# Designing an antibody Fv against a Sinorhizobium DUF1476 protein

The target is a DUF1476 domain-containing protein from Sinorhizobium.

Target sequence (residues written without a prefix): MELTEREKALEERYILDFERSLRVRERRDSLFAGWAARALDRADATAYADEIADAGRAEAGDDDVLRKVLRDFESAGIPATREQLQEKMRALLFVAAEQLDAESTEARR

Starting Fv (heavy chain H: and light chain L:, each numbered sequentially): VH: QVQLQQPGTELVKPGASVKLSCKASGYTFTSYNMHWVKQRPGQGLEWIGHILAFDGWTNYNEKFKRMATLTVDKSSSTAYMQLSSLTSEDSAVYYCARGRLSSGKGADYWGQGTSVTVSS VL: EIQMTQTTSSLSASLGDRVTISCRASQDSDFGPNWYQQKPDGTVKLLIYYTNKLASGVPSRFSGSGSGTDYSLTISNLEQEDIATYFCQQISNGLVTFGGGTKLEIK

In silico complex, binder last:
């Protein structure tokens, strides 16, 4: 009834990959919130980031974030489509991954 | 104090391109978006698109997406619209207009417009 | 796609009159229309935003109202300088749409 060393290593890698994917998405949402707050000229960018984080924790996740930002943009008179905001989020996912990788390398030092 | 300065006229041959300028002054350029609007003689206003000055993010009216390109030069506080493959139907006055992003106040200051004439 | 209709393309009135210009949206909107004035020389100004909020520097004789799909711009005590074409404007689904305009002339 013992797990092999290989099976333990694979399980640990899966857990680390999953945890990284969550941190990458949280970073992406933070970057997206900062960008959107600037486009909205929000005086309290931290408050807007909290609103985005709350939307991202809801049932639909990314869909809830997109709907919120789209509504906020339309309310502010900023023309935007859901598709273009989604493209922005997608681009920021790669930026988030690069930042976290750089931070992990720096922390090992 | 807010001013959007546009050249008065542009003469262009059919099939050519033109790059229209809109020089902003009297405000923080990167805190606003810039809209571009077309008006044919005796007709109403048509929205072409807008650009966020701080990072160049754009949205276009699909009708104009294949012929119009919006850019900004933050160092000179100038917005540009390039129009390509011009025909006589593109003869019009083209306005730039500043939008206040956070306030929802629409386009609160307009340039005087550039009259583009496309002639053979 | 939202369409903005101004059924009255031209309107004549006397100095001092109260004038109402109508605008109908093809769909309900959460964020009512803006109104713009275009003078005969081509100069464009924002008058009203969010249905009824007066833009900076605009005389109080201008007002806006409406809800749902039906909106209007009202000019009280009409003055000579109010000769212009008036446009309503809405934003929906990333598209900015103008009404066809209402040209105001003074008798």

All structures and binding effects described here are computational predictions rather than laboratory measurements.

## The heavy-chain loops

The first candidate carries H:L101Y, H:S102D and H:G104P, and the modelled interface deteriorates sharply against the starting design, our initial reference. In that reference, H:L101 packs against A39 and I78, H:S102 against D41, and the H:G104 backbone hydrogen-bonds to A76. The candidate has no reliable pose to inspect, but aspartate could repel D41, and proline restricts the backbone and lacks an amide hydrogen.

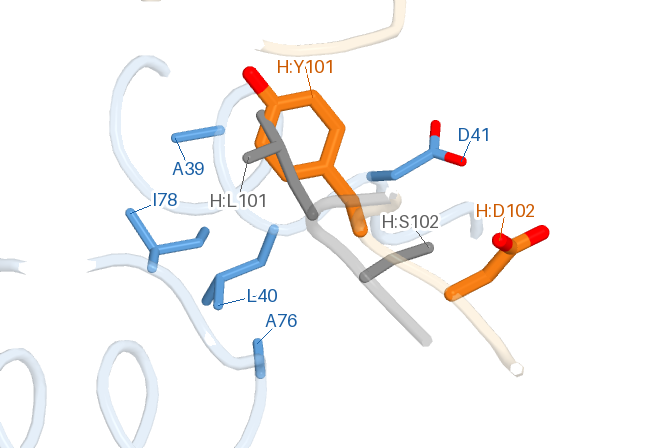
H:L101Y and H:S102D near target A39, D41 and I78, with old side chains gray, new ones orange and target residues blue. In every panel, a dashed line is a polar contact in that particular model; the description keeps to bonds found in a majority of the models.

Combining H:H50I, H:L101I and H:S102L is predicted to be harmful. H:I50 packs on I78 and P79 but cannot make histidine's hydrogen bond to the P79 backbone. H:I101 moves to A76, and H:L102 only grazes D41. Although H:N59 and L:Y50 gain hydrogen bonds, H:G104 loses its own and H:W57 leaves F73 and L85, suggesting a less well-seated binder.

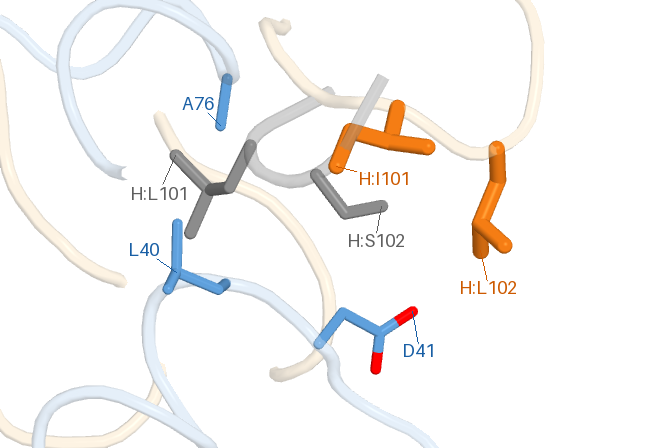
H:L101I and H:S102L overlaid near target L40, D41 and A76.

With H:D55N, H:W57K and H:R100G, the modelled interface deteriorates badly, and no dependable pose emerges. In the reference, H:D55 hydrogen-bonds to W35 and forms a salt bridge with K88, while H:W57 covers W35, F73, A80, Q84 and L85. Removing that charge and broad ring probably matters more than losing the light touch of H:R100 on A76.

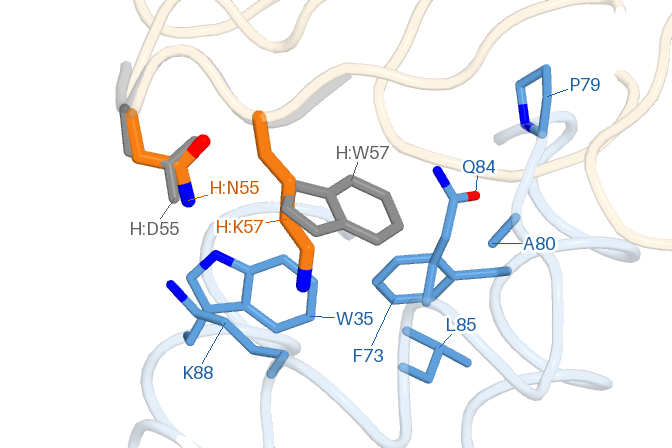
H:W57K and H:D55N overlaid near target W35, F73, Q84 and K88.

H:N59V alone is predicted to be helpful and enters the reference. Asparagine both hydrogen-bonds to Q84 and packs against it, whereas valine keeps only the packing. A compact nonpolar side chain may suit this spot near P79 and A80: a hydrogen bond is worth little if it merely replaces one to water.

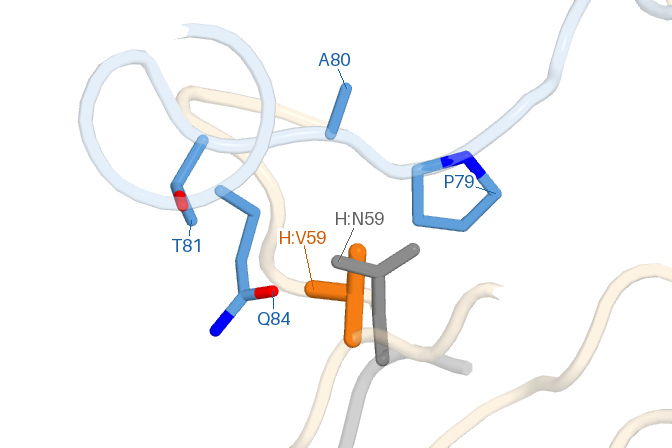
H:N59V beside target P79, A80, T81 and Q84.

## The light chain and CDR-H3 around E74 to P79

The modelled interface deteriorates under L:D30E, L:F31S and L:I91Y. L:E30 forms a salt bridge with R71, where aspartate had no stable contact. L:Y91 extends isoleucine's packing on G77 and P79 to E74 and I78, and hydrogen-bonds to the I78 and A80 backbone. However, L:S31 gives up phenylalanine's packing on E74 and S75, and H:W57 loses F73. New contacts do not guarantee a better design.

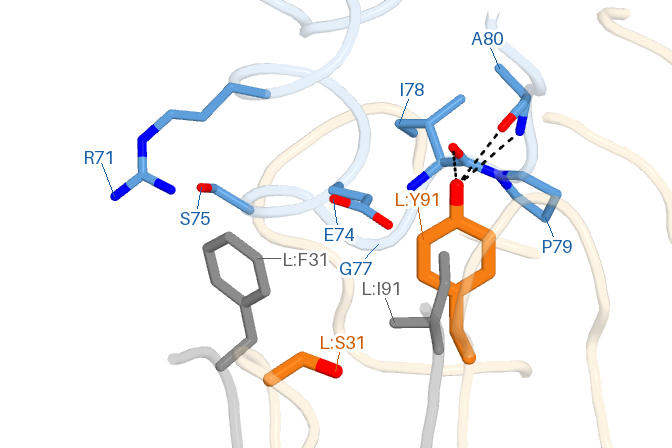
L:I91Y and L:F31S near target E74, S75, G77 and P79.

Next come H:S102R, L:Y50D and L:N93V, together predicted to be harmful. H:R102 does not pair with D41, which serine touched, and merely brushes A76. L:D50 loses tyrosine's hydrogen bond to the S75 backbone, and L:V93 packs on E74 in place of a backbone hydrogen bond. H:V59 gains P79, apparently too little compensation.

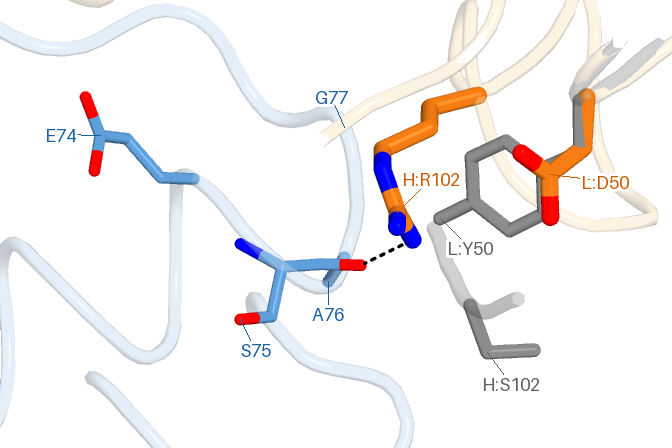
H:S102R and L:Y50D overlaid near target E74, S75 and A76.

H:N33Y, H:D55Q and H:S103A make the modelled interface deteriorate severely, leaving the pose uncertain. H:N33 and H:S103 have only marginal contacts in the reference, with P79 and A76 respectively. Tyrosine may crowd P79, and neutral glutamine cannot preserve the salt bridge from H:D55 to K88.

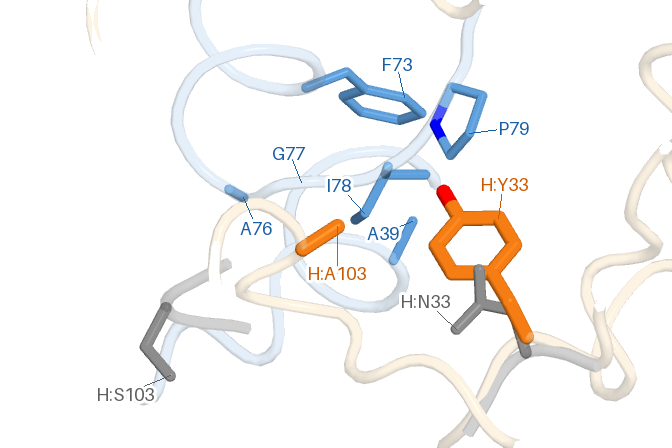
H:N33Y and H:S103A overlaid near target A76, I78 and P79.

With H:L101T, H:S103G and L:F31R, the modelled interface improves, and all three pass into the reference. Threonine, like leucine in the preceding reference, only skims the region around A39 and I78, and glycine stays as loosely against A76 as serine did. L:R31 packs on G77 instead of E74 and S75. H:V59 gains P79, while L:Y50 loses its bond to S75. These contacts do not clearly explain the gain.

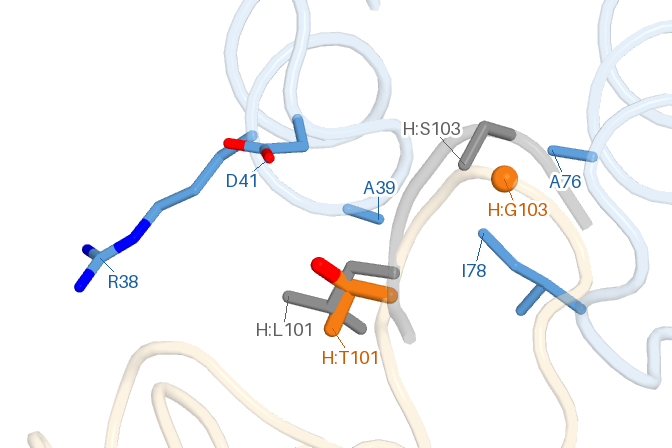
H:L101T and H:S103G near target A39, D41, A76 and I78.

## CDR-H2 and its neighbouring loops

H:W57F, joined by the reversions H:T101L and L:R31F, is predicted to be very harmful. The restored residues pack on I78 and on E74 and S75, and L:Y50 recovers its hydrogen bond. Phenylalanine at H:57 keeps W35, A80 and Q84, but loses F73, L85, K88 and tryptophan's hydrogen bond to the Q84 backbone. The smaller ring, with no NH donor, is a plausible cause, although the reversions may contribute.

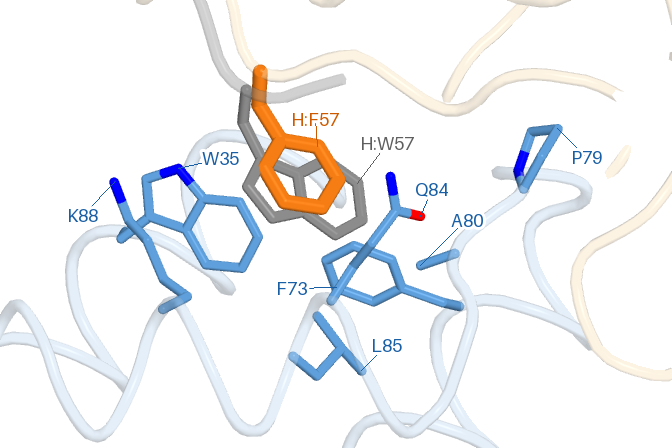
H:W57F among target W35, F73, Q84, L85 and K88.

For H:L52Y, H:S102T and H:G103P, the modelled interface deteriorates steeply and the binder cannot be placed with confidence. The reference packs H:L52 on W35, hydrogen-bonds H:S102 to D41 and holds H:G103 lightly against A76. Tyrosine may be too bulky beside W35, and proline may forbid a loop shape that glycine allows.

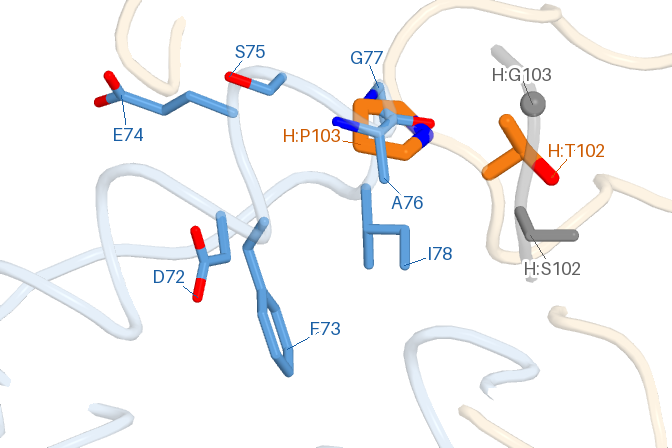
H:S102T and H:G103P overlaid near target S75, A76 and G77.

A candidate with H:H50F, H:D55W and L:G94I is predicted to be strongly harmful, again without a trustworthy pose. The new side chains cannot reproduce the hydrogen bond from H:H50 to the P79 backbone or the charge pairing of H:D55 with K88. Isoleucine also adds bulk where L:G94 just reaches P79, A80 and T81.

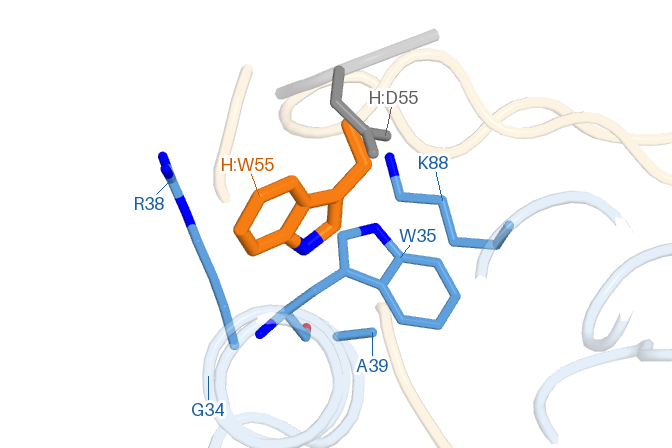
H:D55W overlaid near target W35, R38 and K88.

The modelled interface deteriorates greatly with H:D55Q, H:T58L and L:R31L. No credible pose shows what becomes of the faint contact between H:T58 and Q84, or of the packing of L:R31 on G77. Removal of the negative charge facing K88 is a recurring suspect, though other mutations always accompany it.

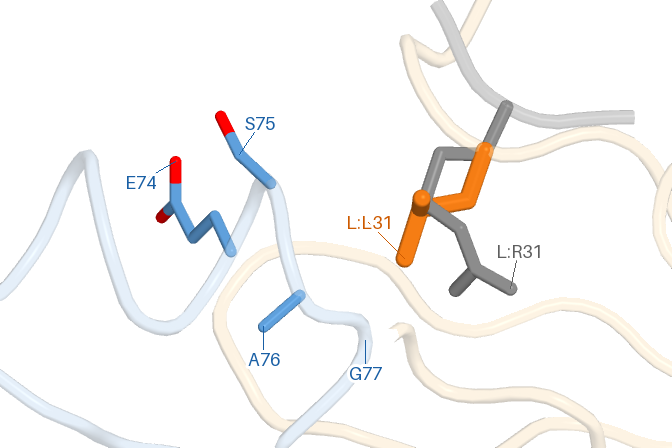
L:R31L overlaid near target E74, S75, A76 and G77.

## CDR-H3 and CDR-H2 on either side of P79

H:T101E, H:S102I and L:L95I are together predicted to be helpful, and this candidate becomes the reference. H:E101 packs on A76 and I78, where threonine made only glancing contacts. H:I102 gives up serine's bond to D41 and packs on P79. Its backbone and that of H:G103 now hydrogen-bond to the G77 backbone, while H:R100 takes over at D41 and L:R31 bonds to the E74 backbone.

Neither residue at L:95 makes lasting contact with the target. The gain probably reflects CDR-H3 settling into a new position, but no single mutation can be credited.

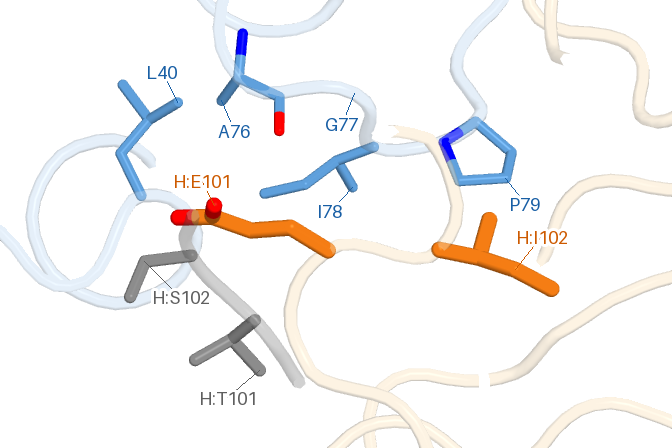
H:T101E and H:S102I overlaid near target A76, G77, I78 and P79.

Introducing H:L52I, H:F54M and H:W57F makes the modelled interface deteriorate. Methionine keeps phenylalanine's packing on W35, R38 and A39, but H:I52 only grazes W35, on which leucine rested. H:F57 retains W35, Q84 and L85 while losing F73, A80, K88 and the Q84 hydrogen bond. Despite added packing from H:D55, the surface around W35 seems less well covered.

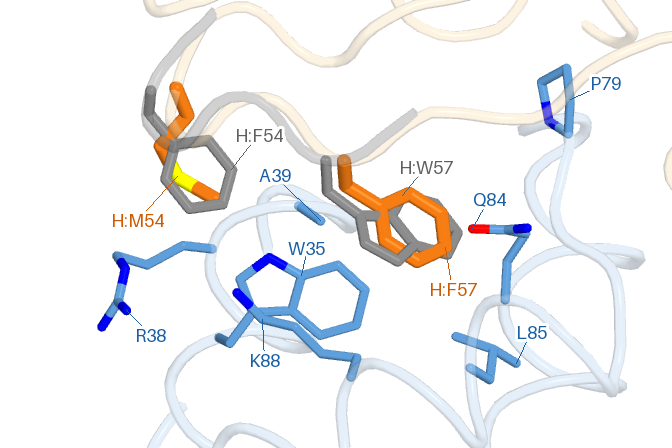
H:W57F and H:F54M near target W35, R38, A39 and Q84.

H:D55W, H:W57S and L:I91F are predicted to be highly harmful and yield no convincing pose. They remove the K88 salt bridge, strip away the large ring at H:57 and enlarge L:I91, which lies against G77, I78 and P79. A tryptophan at H:55 apparently does not make up for these changes.

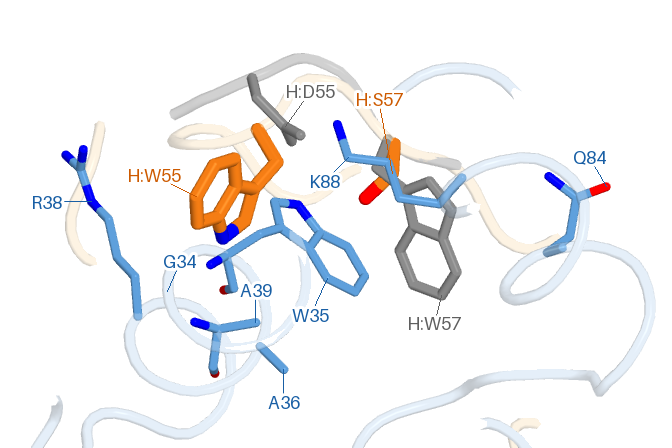
H:W57S and H:D55W overlaid near target W35, Q84 and K88.

With H:V59L alone, the modelled interface deteriorates sharply and the pose becomes unreliable. Valine fits against P79, A80 and Q84. Leucine is also nonpolar, but it is longer and branches farther from the backbone, so this site probably selects for shape as well as hydrophobicity.

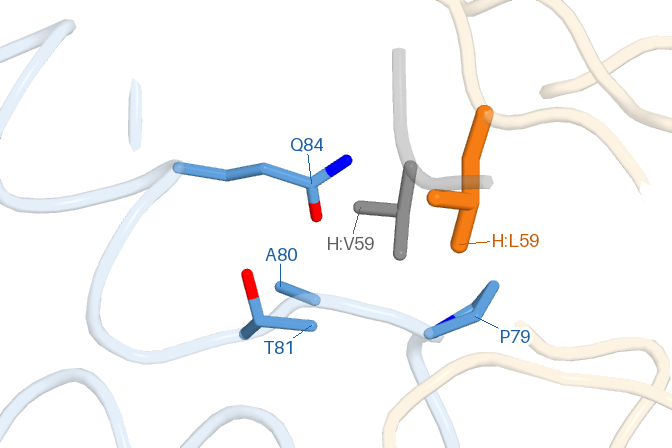
H:V59L beside target P79, A80, T81 and Q84.

## What the target asks of a binder

The best design carries H:N59V, H:L101E, H:S102I, H:S103G, L:F31R and L:L95I relative to the start. Its modelled interface is greatly improved and confidently predicted.

Final sequence: VH: QVQLQQPGTELVKPGASVKLSCKASGYTFTSYNMHWVKQRPGQGLEWIGHILAFDGWTVYNEKFKRMATLTVDKSSSTAYMQLSSLTSEDSAVYYCARGREIGGKGADYWGQGTSVTVSS VL: EIQMTQTTSSLSASLGDRVTISCRASQDSDRGPNWYQQKPDGTVKLLIYYTNKLASGVPSRFSGSGSGTDYSLTISNLEQEDIATYFCQQISNGIVTFGGGTKLEIK

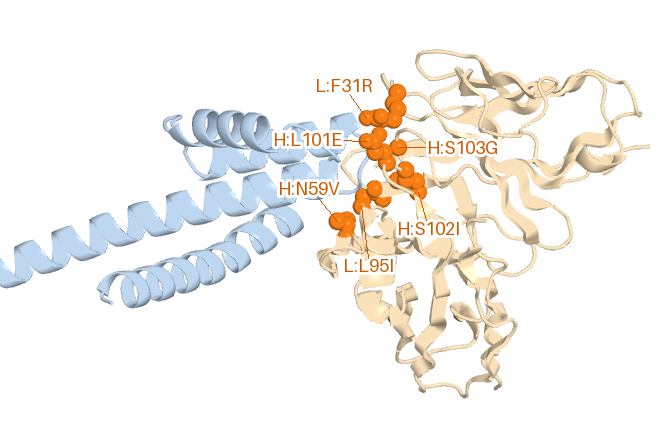
The whole final complex, with the target pale blue, the binder pale orange and side chains that differ from the start as orange spheres.

The predictions favor a close fit around P79. H:H35, H:W47, H:H50, H:V59, H:I102 and L:I91 surround it, and H:H50 also hydrogen-bonds to its backbone. Only H:59 is tested in isolation, and there compact valine does better than asparagine and far better than leucine.

On the helical surface around W35, they favor tryptophan at H:57 for broad packing and a hydrogen bond to Q84, supported by nonpolar H:L52 and H:F54. Aspartate at H:55 serves both W35 and K88. Every candidate replacing H:D55 or H:W57 fares worse, always with other mutations present.

Along E74 to I78, the favored design pairs with the target backbone through H:I102, flexible H:G103 and the long donor side chain of L:R31, while H:E101 packs on A76 and I78. H:R100 and H:K65 add salt bridges to D41 and E83.

The predictions argue against prolines at H:103 or H:104, extra bulk around P79, a smaller side chain at H:57 and loss of the charge at H:55.